Client: My target is bacterial riboflavin synthase: MFTGIVEEVGTIAAVEPAGNGVIFTVHASRVLDGMGLGDSASIEGACLTVTSILEGGFTVQAIGTTLERTTFGGFRVGQRVNLERALAFGARLGGHLVAGHVDGVGQVTRIEPREELTLIDFTLPQEVTGVTVLHGSITLNGISLTVNDLPAPGVCQVSIIPFTWEHTSIGDLREGTAVNVEGDMIGKFVRNLLGAPGRGTVPGEMQADAAAIREAWGYA

My starting 65-residue minibinder is: MIKFKDAKDFESLHEFLEELYEFAKKKNIGGGSDKEFFYIMEIFMKHYDFDSLKSKLKIYLDAFQ

Backbone model:
């Protein structure tokens, strides 16, 4: 579990094929403090397991599903990525509950700088459209954000204050950039609870036992 | 038309969540597990303060009803 409050912007130092997957070496400093093998870390919004710890960095392995459903397949050496360590159970949030299970990839369609903030429009992956609502929460590249507007079907707008622009990878976005998107767990919960059959099928996650739900949300 | 009560009418988060569960159960035949509902709510209550969780639940309830 994560909060979507980015702790550090790291850099991809190496991209190495390994079997069906890719090993990424990530340069970092702050998130290394107290990091152990097997820990979970959020990297650009995706939860991955730390496979080694190096001087000034760590490694993770991304397998086929992660490479296919996230922006990880396109990561290059030198790319900046948002980093967050896993949330301690029972800790209070600065953002919202973020699983680190990317629902899909969106695309930036508009960046509009304003005097005190920047507006960013991006396309919603289909998996997220049913739970994205005005003033709700959404996660973009691991950043907890509020839905500022829904300017068109399948398009979400967020409003970025200078602090977030400067202290996350969001400052690197351009029109056409692919972004990792995760919908709000509370929105998913309410939708499933209300059982809206005319809007599609109820996700299979609500049919799983409590152990499966705990795993999906990063609790043991 | 059945609609859920305004969140401001409840004195406690537990009372609010129990009423939400009973409302949703009446509306949704074919039931999810009661254990899953209360387990998920326990996770939310451990990480969200009462006002934050109530406010977020209201946003989605208003949007999906």
């Amino acid at each position: 579990m994560f909060t979507g409050i980015v702790e550090e912007v790291g850099t991809i130092a190496a991209v190495e094929p390994a079997g069906n997957g890719v090993i990424f070496t990530v340069h970092a400093s702050r998130v290394l403090d107290g990091m152990g093998l097997g820990d979970s870390a959020s990297i650009e919004g995706a939860c991955l397991t730390v496979t080694s710890i190096l001087e000034g960095g760590f490694t993770v392995q991304a397998i086929g599903t992660t490479l296919e459903r996230t922006t990880f397949g396109g990561f290059r050496v030198g790319q900046r990525v948002n980093l967050e360590r896993a949330l301690a159970f029972g800790a209070r949030l600065g953002g919202h509950l973020v699983a680190g299970h990317v629902d899909g990839v969106g695309q930036v369609t508009r960046i509009e700088p304003r005097e005190e903030l920047t507006l960013i429009d991006f396309t919603l992956p289909q998996e997220v459209t049913g739970v994205t609502v005005l003033h709700g929460s959404i996660t973009l590249n691991g950043i907890s954000l509020t839905v500022n507007d829904l300017p068109a079907p399948g398009v979400c707008q967020v409003s970025i204050i200078p602090f977030t622009w400067e202290h996350t990878s969001i400052g690197d976005l351009r029109e056409g950039t692919a972004v990792n998107v995760e919908g709000d767990m509370i929105g998913k919960f309410v939708r499933n609870l209300l059982g809206a059959p005319g809007r599609g099928t109820v996700p299979g996650e609500m049919q799983a036992d409590a152990a499966a739900i705990r795993e999906a949300w990063g609790y043991a | 038309m059945i609609k859920f009560k305004d969140a401001k009418d409840f004195e406690s988060l537990h009372e609010f969540l129990e009423e939400l569960y009973e409302f949703a159960k009446k509306k949704n035949i074919g039931g999810g597990s009661d254990k899953e509902f209360f387990y998920i709510m326990e996770i939310f209550m451990k990480h969200y303060d009462f006002d934050s969780l109530k406010s977020k639940l209201k946003i989605y309830l208003d949007a999906f009803q």

Where does it sit?

Consultant: Against a largely hydrophobic target surface including L97, V133, I186, F189, V190 and L193, with polar S137 and D184 alongside. All structures and binding effects here come from calculation, not experiment.

Client: What about N28->D with Y39->F in the binder?

Consultant: N28 has no lasting contact; Y39 rests against target R214. Predicted affinity holds level, so the start remains the working design. D28 stays free and F39 meets target I213, suggesting the hydroxyl is dispensable.

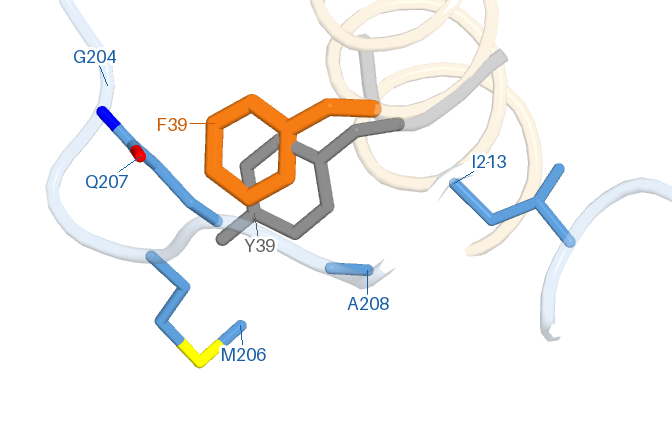
Y39->F near target I213, with the old side chain gray, the new orange and target residues blue. Only one of the repeated predictions is pictured each time, with dashes for its possible hydrogen bonds; the discussion ignores those that don't recur across predictions.

Client: L20->P, K46->R and Y60->L?

Consultant: L20 touches target L193, and K46 touches F89. Y60 packs among V133, I186, G187 and V190, hydrogen-bonding to D184 and the S137 backbone. The modelled interface deteriorates sharply, leaving no reliable pose. Proline may disrupt helix 1, and leucine cannot make those bonds.

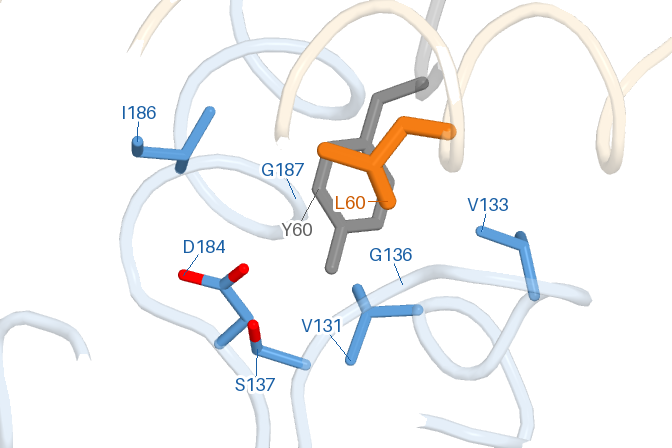
Y60->L overlaid on the earlier pose, near target V133, S137 and D184.

Client: E36->F with Y60->V?

Consultant: E36 grazes target D209, A210 and I213; Y60 fills its site by D184. Predicted affinity falls steeply. The binder shifts, F36 meets N192, and V60 retains only G187 and V190, probably too short and nonpolar to replace tyrosine.

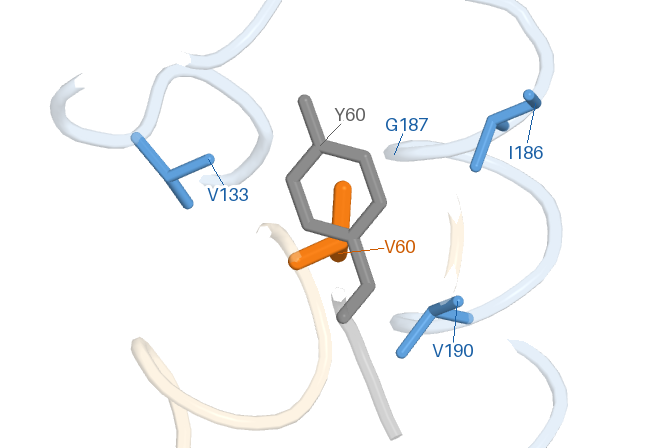
Y60->V near target V133, I186, G187 and V190.

Client: Y39->V with L61->F?

Consultant: Y39 touches target R214, while L61 lies against V190 and L194. The calculation has no clear preference, so neither mutation stays. V39 meets A210 and I213, and F61 adds L193. A large hydrophobic residue seems acceptable at 61.

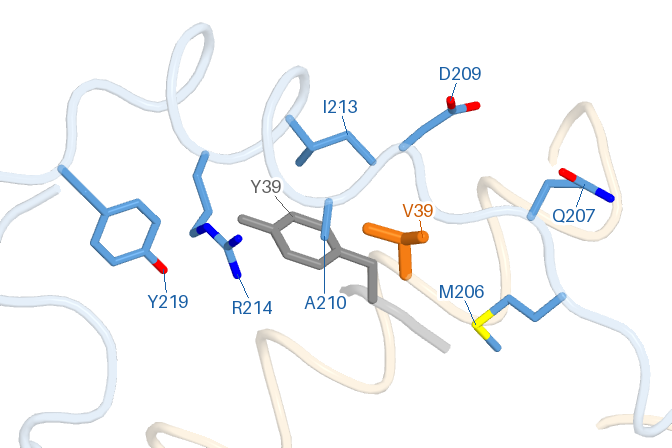
Y39->V near target A210, I213 and R214.

Client: K46->R with L61->A?

Consultant: These touch target F89 and the V190/L194 patch, respectively. The mutant is less likely to bind, by the model. The pose moves, R46 loses its contact, and A61 faces W217 and Y219. Alanine may leave the patch underfilled, though arginine could also contribute.

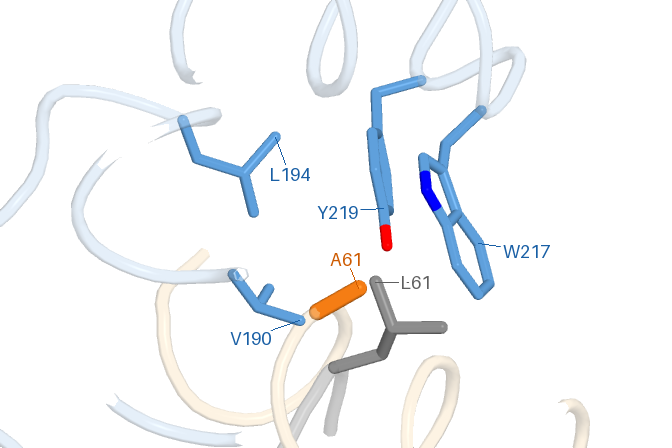
L61->A near target V190, L194, W217 and Y219.

Client: E11->K with S12->E?

Consultant: Neither helix 1 residue has a steady target contact. Predicted affinity rises greatly, making this the working design. The new residues make no contact either, but the binder repositions: K3 reaches target G218, and F4 packs against W217 with a backbone hydrogen bond. Hydrogen bonds to target R92 disappear. The rearranged charges may act through the helix; the contacts don't establish the cause.

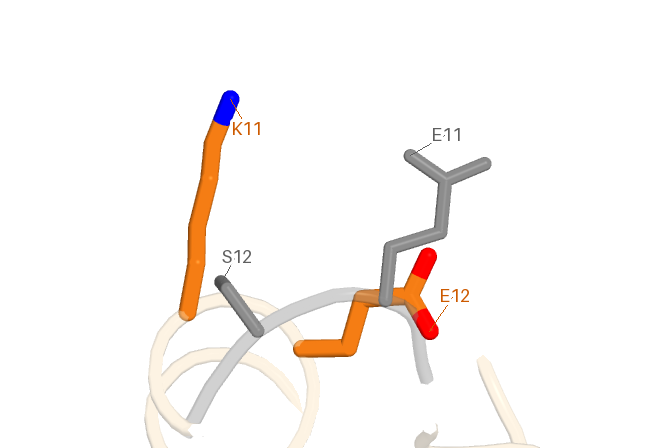
E11->K and S12->E, with no target residue close enough to draw.

Client: F4->V with F64->Y?

Consultant: F4 holds target W217; F64 nestles among V131, V133, G187, V190, R191 and L194. The pair is strongly disfavored by the calculation. Y64 keeps those neighbors and hydrogen-bonds to the G187 backbone, but V4 detaches and the pose shifts. Losing the ring at 4 may be costly, as may burying a hydroxyl at 64.

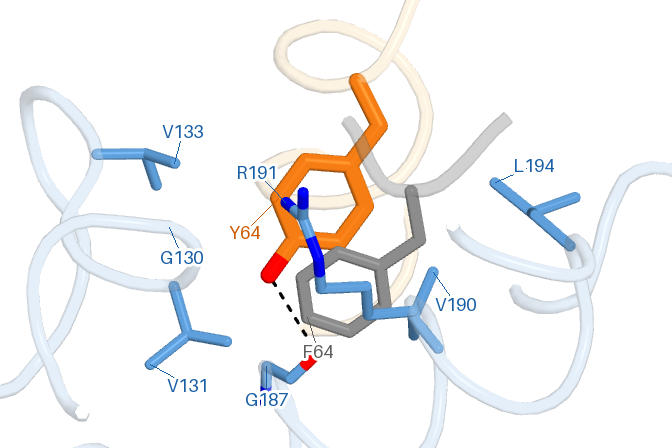
F64->Y near target V133, G187, V190 and R191.

Client: H14->R, E18->I and E19->Q?

Consultant: None consistently touches the target. The modelled interface improves, and all three join the working design. They remain out of contact, while binder L20 gains target L194 and some helix 3 packing is lost. Removing negative charge may help, but the contacts offer no clear explanation.

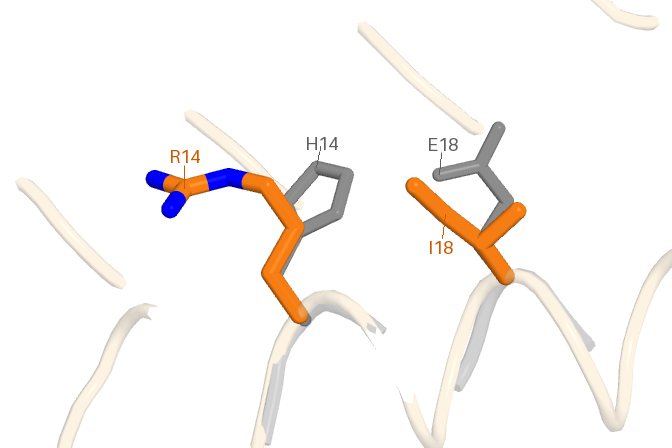
H14->R and E18->I, with no target residue near enough to show.

Client: F37->Y with L53->I?

Consultant: F37 lies against target F189 and L193; L53 brushes I186. Predicted affinity falls. I53 packs against I186, but Y37 keeps only F189. A hydroxyl may suit this greasy patch poorly.

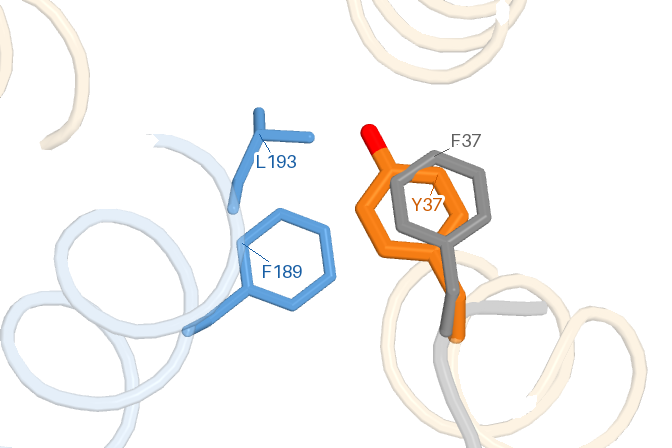
F37->Y beside target F189 and L193.

Client: F4->K, F16->L and L20->V?

Consultant: All three touch target W217, with F16 also reaching A216, and L20 reaching L193 and L194. By the model, this mutant is far less likely to bind. K4 lets go, L16 loses A216, and V20 loses L194. Together they probably thin the hydrophobic packing around W217.

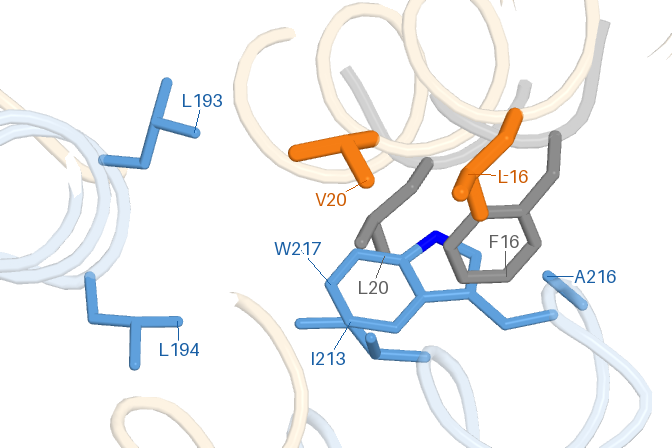
L20->V and F16->L near target L193, L194, A216 and W217.

Client: I59->P with L61->V?

Consultant: I59 skims target V133 through G136; L61 now sits against V190 and W217. The modelled interface deteriorates. P59 meets H135 and G136, V61 trades V190 for Y219, and binder Y60 loses its bond to S137. Both replacements favor helices less, possibly distorting helix 3.

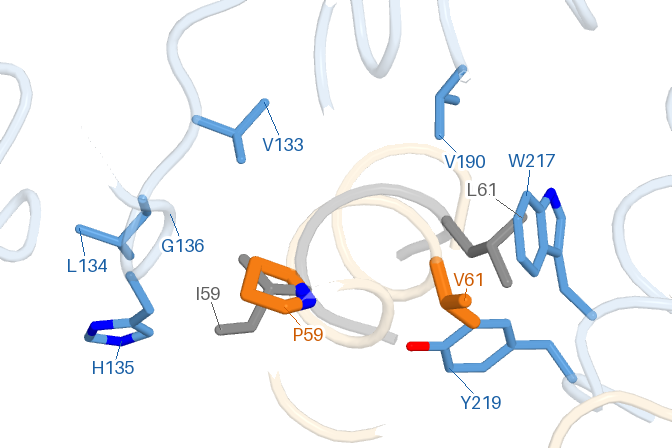
I59->P and L61->V near target H135, G136, V190 and W217.

Client: Y60->W with L61->K?

Consultant: Y60 bonds to target S137 and D184; L61 covers V190 and W217. The calculation disfavors this heavily. W60 still packs but makes neither bond, and K61 leaves V190 for Y219. Aromatic bulk apparently cannot replace the tyrosine, though lysine may share the blame.

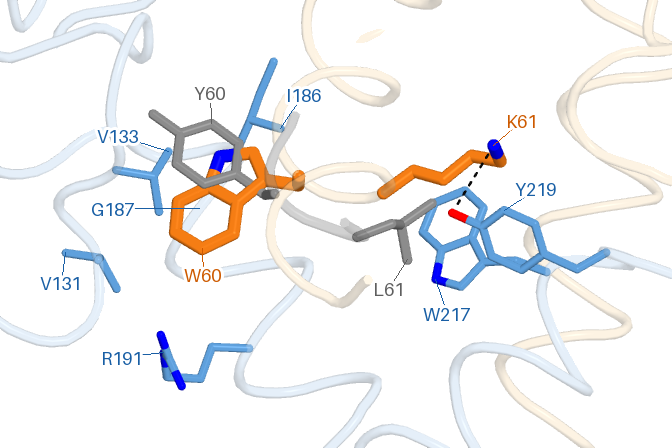
Y60->W and L61->K near target V133, I186, W217 and Y219.

Client: K3->R, L61->N and F64->K?

Consultant: K3 forms a salt bridge with target E215 and touches G218; L61 and F64 both pack against V190 and its surroundings. Predicted affinity falls a long way. R3 lacks the bridge, N61 retains only W217, and K64 disengages. Polar side chains seem ill suited to covering V190.

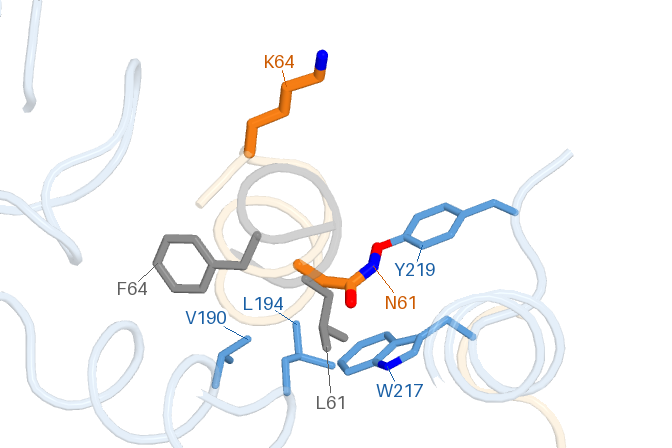
F64->K and L61->N near target V190, L194 and W217.

Client: Y60->L with L61->K?

Consultant: The originals share target V190, with Y60 also bonding to S137 and D184. Binding becomes much less likely, by the model. L60 preserves most packing but neither bond. K61 hydrogen-bonds to W217 and Y219, which apparently cannot offset that loss and its own departure from V190.

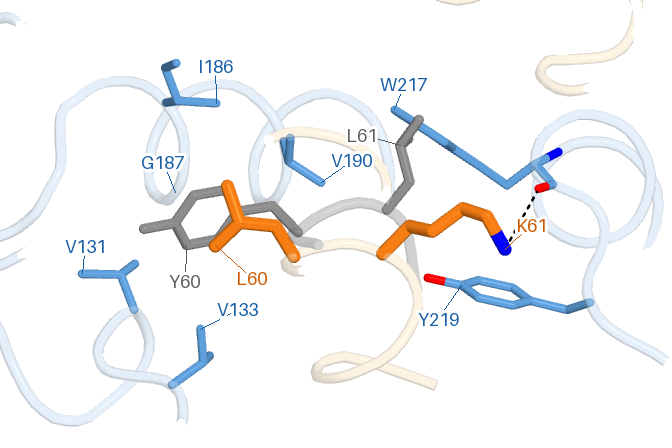
Y60->L and L61->K near target V133, I186, V190 and W217.

Client: K3->Y with L20->M?

Consultant: K3 pairs with target E215; L20 contacts L193, L194 and W217. The modelled interface deteriorates markedly. Y3 has no lasting partner, and M20 misses L194. Either the lost charge pair or methionine's different shape could be responsible.

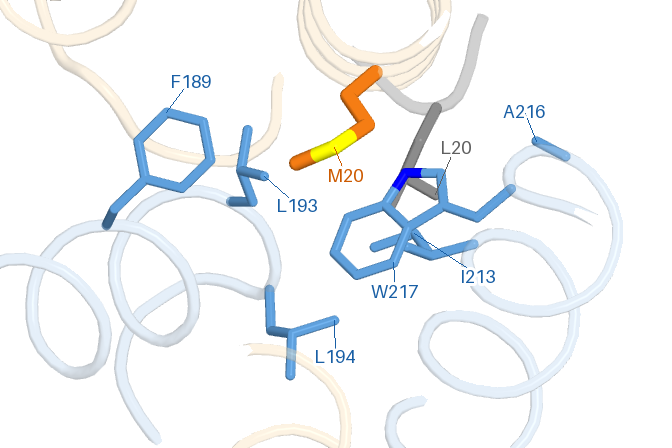
L20->M near target L193, L194 and W217.

Client: G30->Y with K46->Y?

Consultant: G30 only grazes target N192 through G195; K46 touches F89. Predicted affinity is essentially unchanged, so the working design stands. Y30 packs against N192 and L193, and Y46 keeps F89, but binder L20 loses L194 and Y21 loses L193. The gains and losses may cancel.

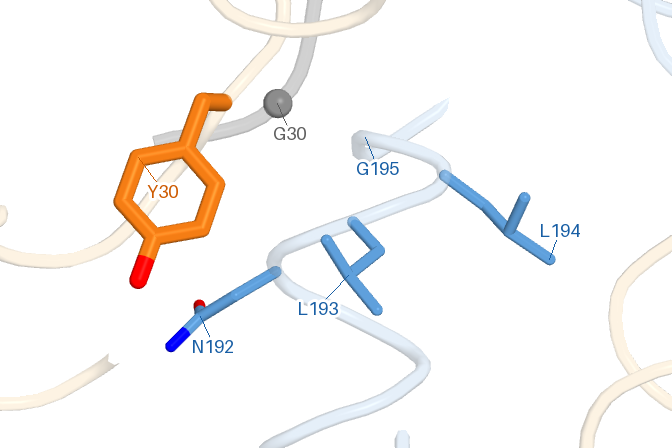
G30->Y beside target N192, L193, L194 and G195.

Client: Which design is best overall?

Consultant: The one carrying E11->K, S12->E, H14->R, E18->I and E19->Q, strongly favored over the start and with a confidently modelled interface: MIKFKDAKDFKELREFLIQLYEFAKKKNIGGGSDKEFFYIMEIFMKHYDFDSLKSKLKIYLDAFQ

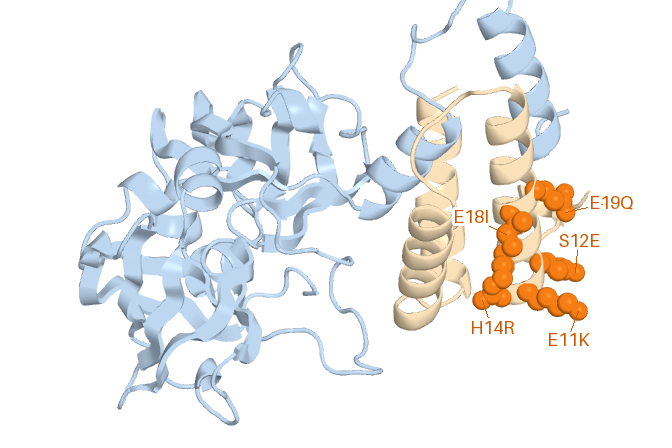
The final complex, with the target pale blue, the binder pale orange and mutated side chains as orange spheres.

Client: What does this target want from a binder?

Consultant: The mutations came in groups, so individual roles are inferred. The predictions favor tyrosine at binder 60, combining hydrophobic packing with hydrogen bonds to target S137 and D184. They favor large nonpolar residues at 61 and 64 over V190, phenylalanine at 37 against F189 and L193, F4, F16 and L20 around W217, and K3 beside E215. Binder F44, H47, Y48 and K56 also carry the modelled interface, but are untested.

Positions 39 and 30 look more tolerant, and the favored mutations all lie on helix 1, outside direct contact. The predictions argue against helix prolines, replacing Y60, and making the hydrophobic contact residues smaller or more polar.